# A minibinder and a lipoprotein surface

The target is an Actinomycetes lipoprotein with a Yx(FWY)xxD motif: MGSTKFSGSRRAIIALSFFAAALVAPSAARAESGVTGHAMTGLAAEQVTVQTRQGPMGTYLTDGQGRSLYLFEADTAGTSTCVDTCAAAWPPVITTGTPQAGSGVTADKLKTVARPDGSMQVVYDSHPLYLFVKDAKAGDTNGQGVNAFGALWWLVAPTGEAITTR

The starting binder has 75 residues: DPEIEQQVEIQVAAFEKLAERGQVGKLKKRRKKLTNKEDRRIMRRVIKAVKAGDFERAARLYKRLMRRQLRRAAQ

Backbone model:
């Protein structure tokens, strides 16, 4: 068991190492760690590309790594209501800059919304976008039609509409 | 009830992510919001297991708590 396995799996010591979040920090401060303030595998938020993927349910949105993206029916008009435990199960898609439109994605529909912690979540056609904790690899759609945290979760078509087929 | 069990599994998966990150403070805040006496007792045991690094026990106890809460909400 290597001490370097440390990859930060569990100890309170992690909290101390995140102090250097300032963007102009002169040391090796984690300048953008505000997004990663909950030590969520802790790397800075990445530049986000939204792409499309074909599947049995039609064309749906993914991130640049092919991970399926979902909307939450309880969200309204770009307002993200999935926080805390909800966000642990459905990680919001966070960007540090303008989200990029991949093939099949309408760039004018990509926006951002501030979350309570100050991070910026990608929004598509007024829908804040999320990943799902039970999707283990690209192409997984295990979040489709899930009823959790008080409402339903759906894949998003490039039109901006929920894909409600099963 | 399959829908309750699906919701339990999702809640447990969310809990496991928080516990792996050592976010005990969030768990303590949640305990303070519980009004049922037995639920608070179970949550105290969950937190103790997380502090001890016993994540399997913590997850089992948390699953029991979520079942209790979701079944009551479904009445």
């Amino acid at each position: 068991m290597g001490s370097t396995k440390f990859s930060g799996s569990r100890r309170a010591i992690i909290a101390l190492s995140f102090f250097a979040a300032a963007l102009v920090a002169p040391s090796a401060a984690r300048a953008e760690s505000g997004v990663t303030g909950h030590a969520m595998t802790g790397l800075a938020a990445e530049q986000v590309t939204v792409q499309t993927r074909q599947g049995p349910m039609g064309t749906y949105l993914t991130d640049g790594q092919g991970r399926s993206l979902y909307l939450f029916e309880a969200d309204t008009a770009g307002t993200s209501t999935c926080v805390d435990t909800c966000a642990a199960a459905w990680p919001p898609v966070i960007t540090t800059g303008t989200p990029q439109a991949g093939s099949g994605v309408t760039a004018d529909k990509l926006k951002t919304v501030a979350r309570p912690d100050g991070s910026m979540q990608v929004v598509y056609d007024s829908h804040p976008l999320y990943l799902f904790v039970k999707d283990a690899k690209a192409g997984d759609t295990n979040g489709q039609g899930v009823n959790a945290f008080g409402a339903l979760w759906w894949l998003v078509a490039p039109t901006g509409e929920a894909i409600t087929t099963r | 009830d399959p829908e309750i069990e699906q919701q339990v599994e999702i809640q447990v998966a969310a809990f496991e992510k928080l516990a792996e990150r050592g976010q005990v403070g969030k768990l303590k805040k949640r305990r303070k919001k519980l009004t049922n006496k037995e639920d608070r007792r179970i949550m105290r045991r969950v937190i103790k297991a997380v502090k001890a690094g016993d994540f399997e026990r913590a997850a089992r106890l948390y699953k029991r708590l979520m079942r209790r809460q979701l079944r009551r909400a479904a009445q």

The target site comprises T85, A88 and A89 in helices, V146, N147 and A148 in strands, and D84, F132, V133, K134, F149 and G150 in loops. All structures and outcomes here are computed, so experiments might disagree. Each variant is compared with the baseline, the best design so far, and every swap is in the binder.

## Helix 1 and the turn into helix 2

The starting design has no reliable pose, so the contacts of its A13 are unknown. Is binding lower or higher after A13I?

Prediction: Higher, and this becomes the baseline. I13 rests against target V133 and K134, probably covering nonpolar surface beyond alanine's reach.

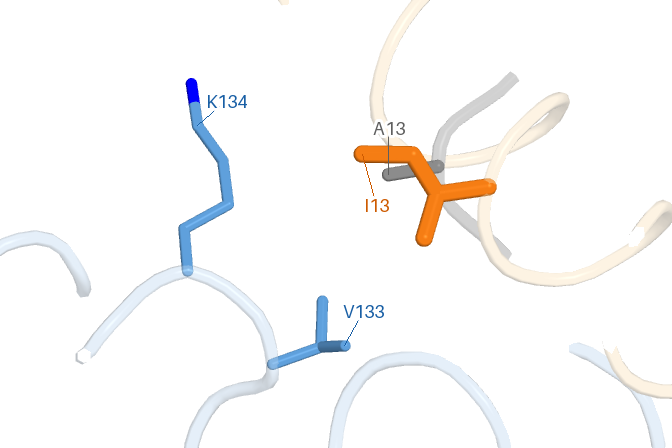
A13I, with the old side chain gray, the new one orange, and target V133 and K134 blue. Dashes in these pictures mark polar contacts in a single prediction; some don't hold up in repeat predictions, and the text doesn't count them.

Binder F15 has no lasting target contact. Which way does affinity move with F15L?

Prediction: Upward, and the swap is kept. Leucine has no lasting contact either, but the pose shifts, suggesting an indirect effect. Binder K26 and K29 reach target D84, with K29 forming a salt bridge, while binder I10 leaves A148 and F149, and A14 leaves A89.

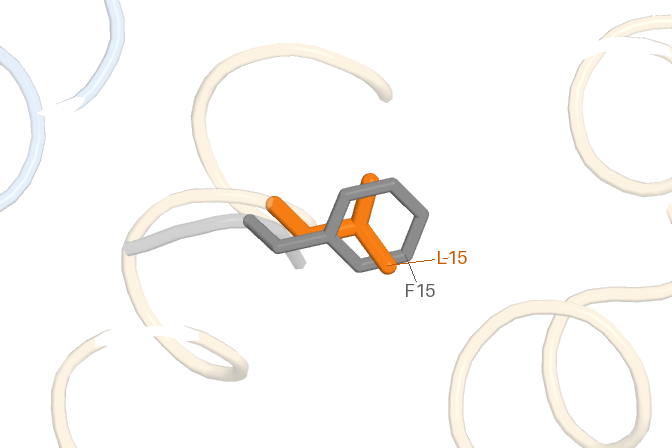
F15L, with the old binder laid onto the new pose and no target residue close enough to draw.

Binder I13 lies against target V133 and K134. Does I13V reduce affinity?

Prediction: Yes, it seems to decrease. Valine keeps V133 but loses K134, so isoleucine's extra carbon apparently helps span the two.

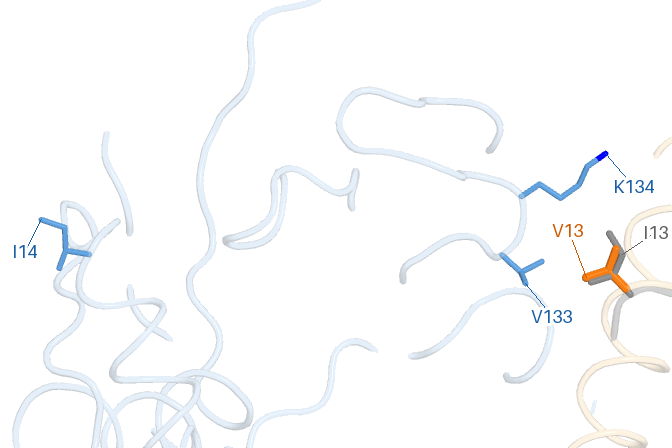
I13V with target I14, V133 and K134.

G22, in a binder loop, makes no consistent contact. Is binding lower or higher after G22Y?

Prediction: Much lower, with no reliable pose. Glycine permits backbone angles that other residues resist, and this turn may need them.

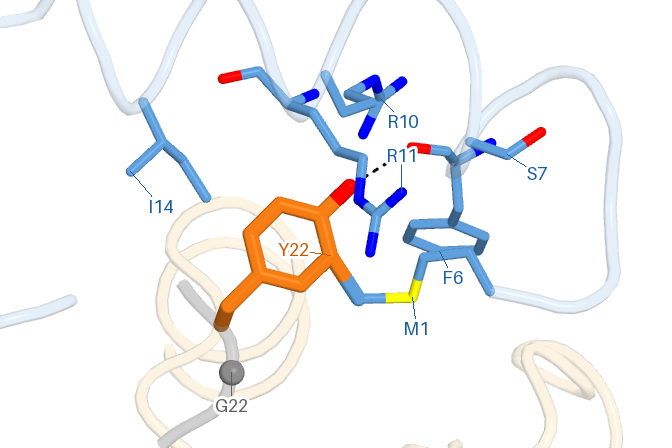
G22Y with target M1, F6, S7, R10, R11 and I14.

K26, on binder helix 2, forms a salt bridge with target D84. Where does K26E take affinity?

Prediction: Downward. Glutamate puts a negative charge beside D84, likely turning attraction into repulsion. Binder K29 also stops resting against D84, although I10 regains target F149.

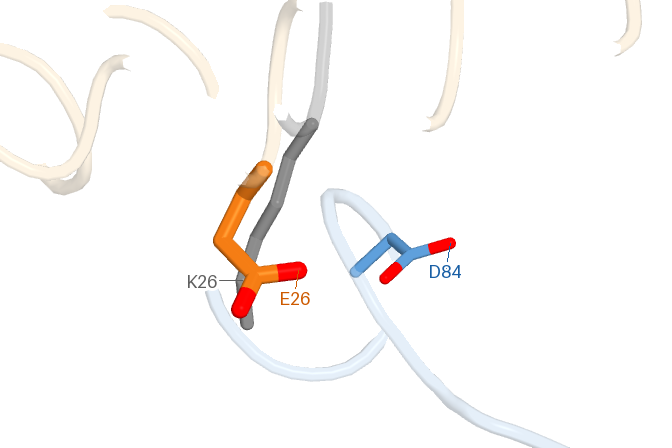
K26E with target D84.

## Around the target's N147 and F149

Binder Q11 leans on target F149, while M66, on helix 4, has no regular partner. Do Q11T and M66E together reduce affinity?

Prediction: No, it seems to increase greatly, and both join the baseline. T11 only grazes F149, which binder E66 and I10 now press against. Binder E3 settles against target N147, and Q7 trades packing there for a backbone hydrogen bond. At D84, the K26 salt bridge and K29 packing disappear. Smaller threonine may make room for the ring while glutamate's carbon stem supports it, but neither swap can be credited alone.

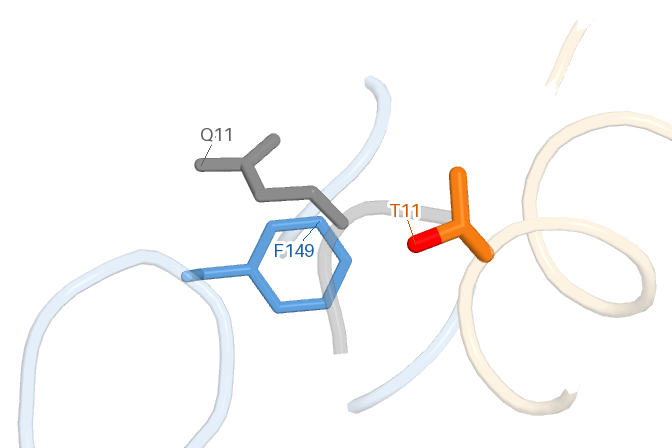
Q11T with target F149, the old binder laid onto the new pose.

Binder E3 hydrogen-bonds to target N147, and E9 forms a salt bridge with K134. Is binding lower or higher after E3Q and E9M?

Prediction: Lower. Q3 merely brushes N147, and M9 holds no contact. Either lost polar interaction could be responsible.

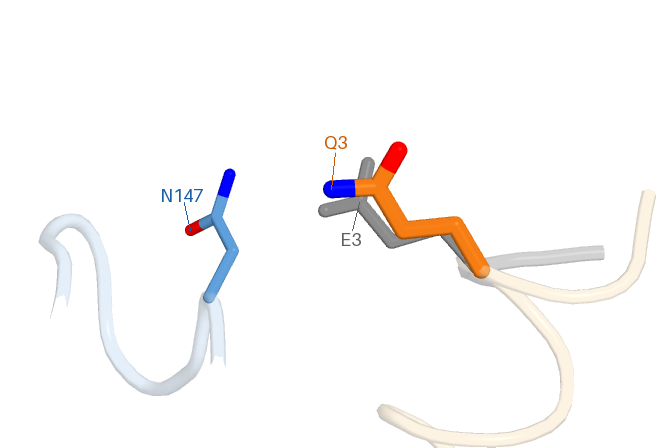
E3Q with target N147.

Binder E66 sits against target F149. Which direction does affinity move with E66W?

Prediction: Downward. Tryptophan still meets F149, but binder I10 no longer does. The large ring may displace a useful neighbor.

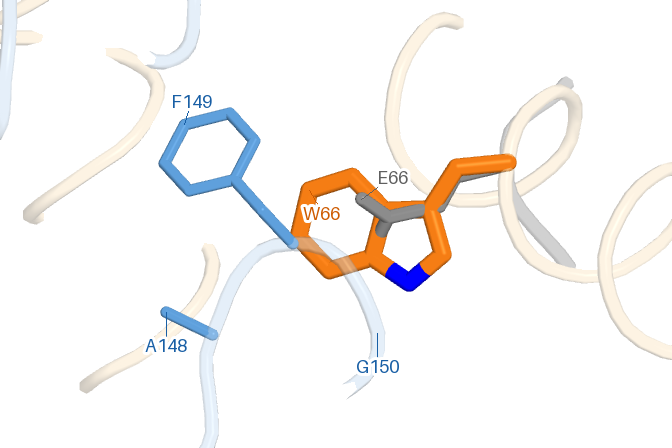
E66W with target A148, F149 and G150.

Binder I10 touches target F132 and F149, and A14 nestles among T85, A88 and A89. Do I10M and A14Q reduce affinity?

Prediction: Yes, it seems to fall steeply, leaving no dependable pose. Glutamine may overfill alanine's space, or flexible methionine may fit worse than isoleucine.

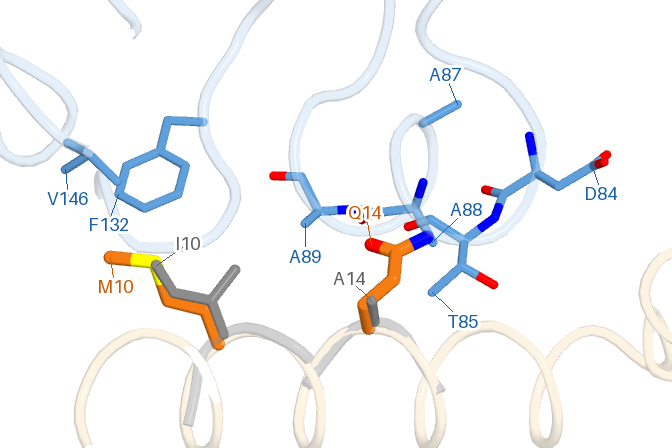
I10M and A14Q laid onto the earlier pose, with target residues including T85, A88, A89 and F132.

## Around the target's T85 and A88

Binder R21 just grazes target A88. Is binding lower or higher after R21F?

Prediction: Neither; it is essentially the same, and the baseline stands. Phenylalanine finds no lasting partner, suggesting that this position contributes little.

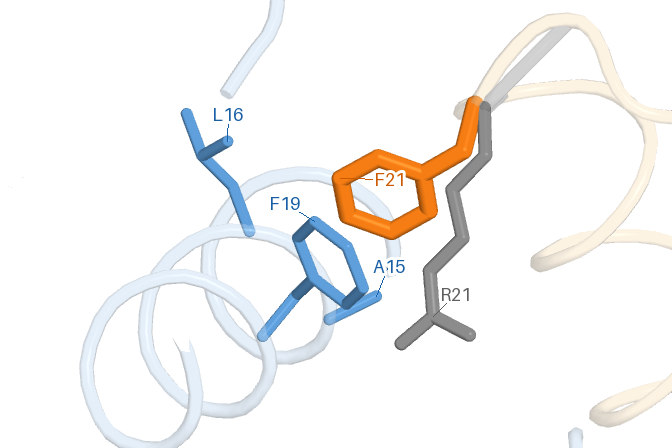
R21F with target A15, L16 and F19, the old binder laid onto the new pose.

Binder E20 makes no consistent target contact. Which way does affinity move with E20K?

Prediction: Nowhere much, so E20 stays. Lysine is likewise unengaged. Binder K17 moves from target V133 to A88, hydrogen-bonding to its backbone, while I10 loses F149. These changes may roughly cancel.

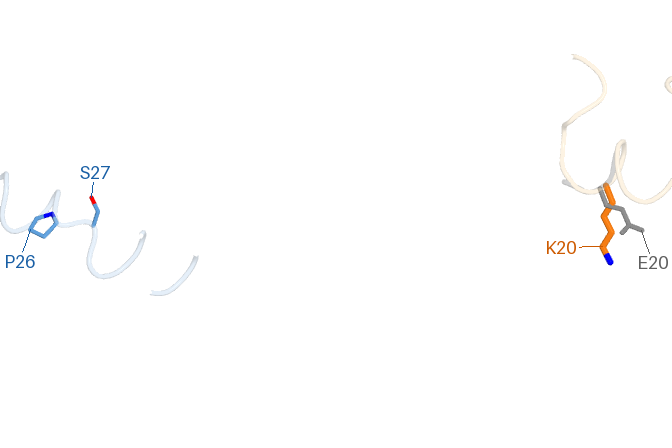
E20K with target P26 and S27.

Binder L18 rests on target T85 and A88. Does L18F reduce affinity?

Prediction: Yes, it seems to drop sharply. Phenylalanine touches D84 and T85 but misses A88. Its flat, rigid ring probably follows this helical surface less well than branched leucine.

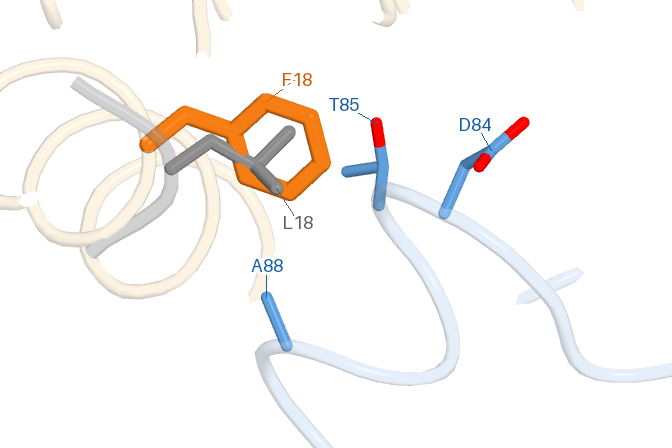
L18F with target D84, T85 and A88.

In the current baseline, binder L15 touches target T85. Is binding lower or higher after L15Y?

Prediction: Much lower. Tyrosine loses T85, binder I10 and E66 leave F149, and K26 leaves D84. Such scattered losses suggest that a bulky ring here changes how the whole binder sits.

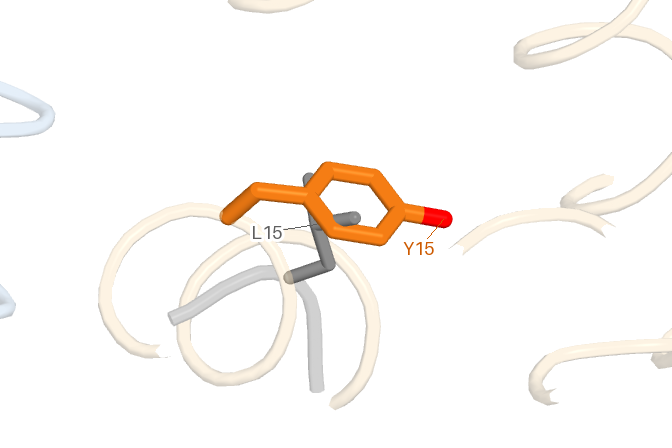
L15Y, with the old binder laid onto the new pose and no target residue within drawing range.

## Across the binding face

Binder E9 pairs with the charge of target K134, and L15 meets T85. Where do E9F and L15F take affinity?

Prediction: Far downward. F9 lies against K134 without a salt bridge, and F15 keeps T85, but binder Y62 and E66 lose F149. Both swaps may contribute, and the result fits the earlier preference for leucine at 15.

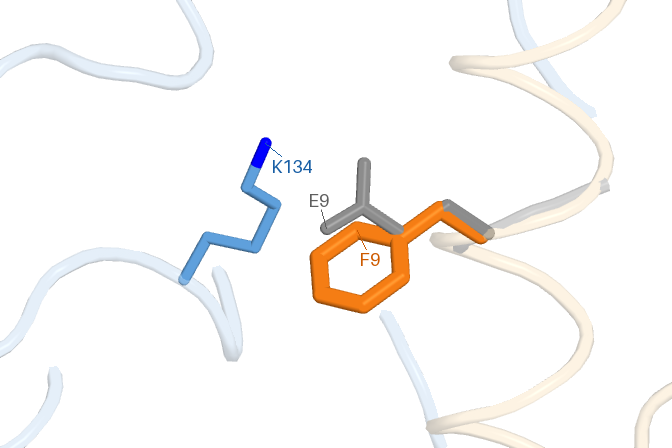
E9F with target K134.

Binder L15 contacts target T85, while R21 skims A88. Do L15M and R21K reduce affinity?

Prediction: Yes, it seems to decrease. Neither new residue holds a contact. Since position 21 tolerates phenylalanine, losing leucine is the likelier cause, though this pair cannot establish that.

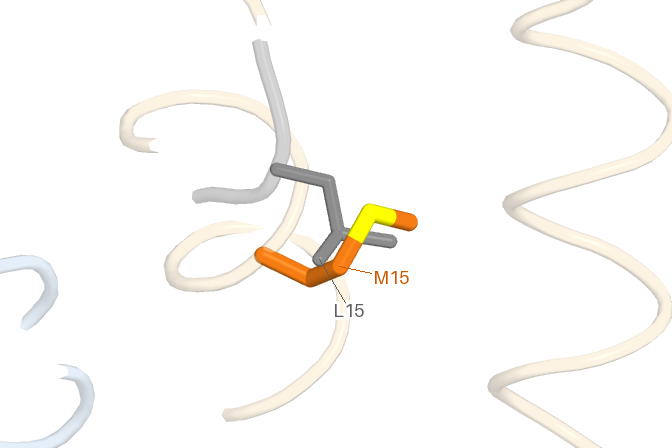
L15M, with the old binder laid onto the new pose and no target residue near enough to show.

Binder Y62 spans target T85 and F149, and R21 lightly touches A88. Is binding lower or higher after R21I and Y62K?

Prediction: Lower. K62 keeps only T85, I21 has no regular partner, and binder K17 shifts from V133 to A88. A plausible cause is that slender lysine cannot replace tyrosine's broad ring against F149, although the swaps are not separated.

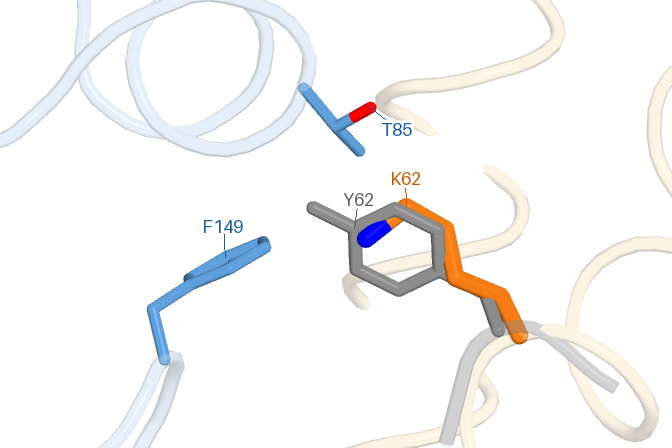
Y62K with target T85 and F149.

Binder Q7 hydrogen-bonds to the backbone of target N147, and I10 sits against F132 and F149. Which direction does affinity move with Q7M and I10H?

Prediction: Steeply downward, with no trustworthy pose. Methionine lacks glutamine's hydrogen-bonding amide, and histidine brings polar atoms to a nonpolar patch. Either or both could explain the loss.

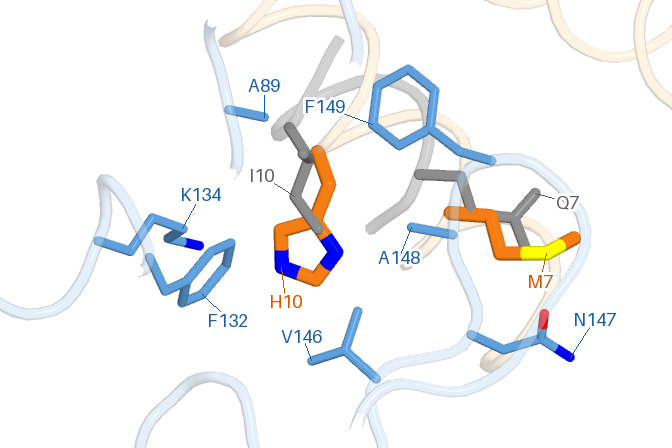
Q7M and I10H with target residues including F132, N147 and F149.

## The whole interface

The best design carries Q11T, A13I, F15L and M66E. It has a confidently modelled interface and is predicted to bind far better than the start.

Its sequence is: DPEIEQQVEITVIALEKLAERGQVGKLKKRRKKLTNKEDRRIMRRVIKAVKAGDFERAARLYKRLERRQLRRAAQ

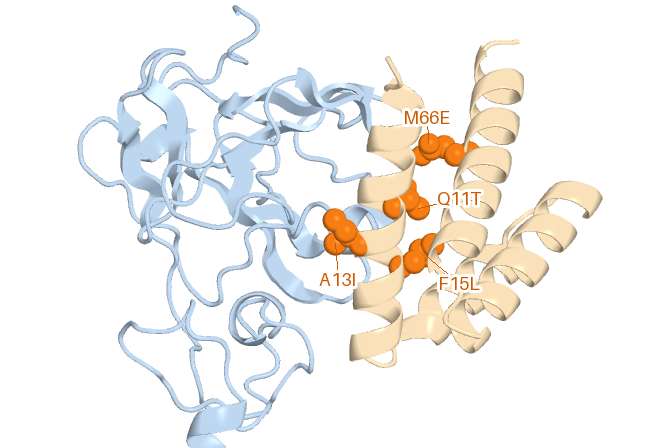
The final complex, with the target pale blue, the binder pale orange, and side chains that differ from the start as orange spheres.

The predictions favor a closely fitted nonpolar face on binder helix 1: isoleucine at 10 against target F132 and F149, isoleucine at 13 across V133 and K134, a small alanine at 14 among T85, A88 and A89, and leucines at 15 and 18 beside T85. Single swaps support the choices at 13, 15 and 18, while those at 10 and 14 rest on paired swaps.

Around target F149, they favor threonine at binder position 11 together with glutamate at 66, and probably tyrosine at 62. Binder L70 touches the neighboring G150 but is untested. Polar partners complete the site: binder E3 and Q7 for target N147, E9 for K134, and K26 near D84.

The swaps to avoid, by these predictions, are aromatic rings at binder positions 15 and 18, tryptophan at 66, tyrosine in place of G22, the shorter valine at 13, and a negative charge at 26. Positions 20 and 21 appear more forgiving.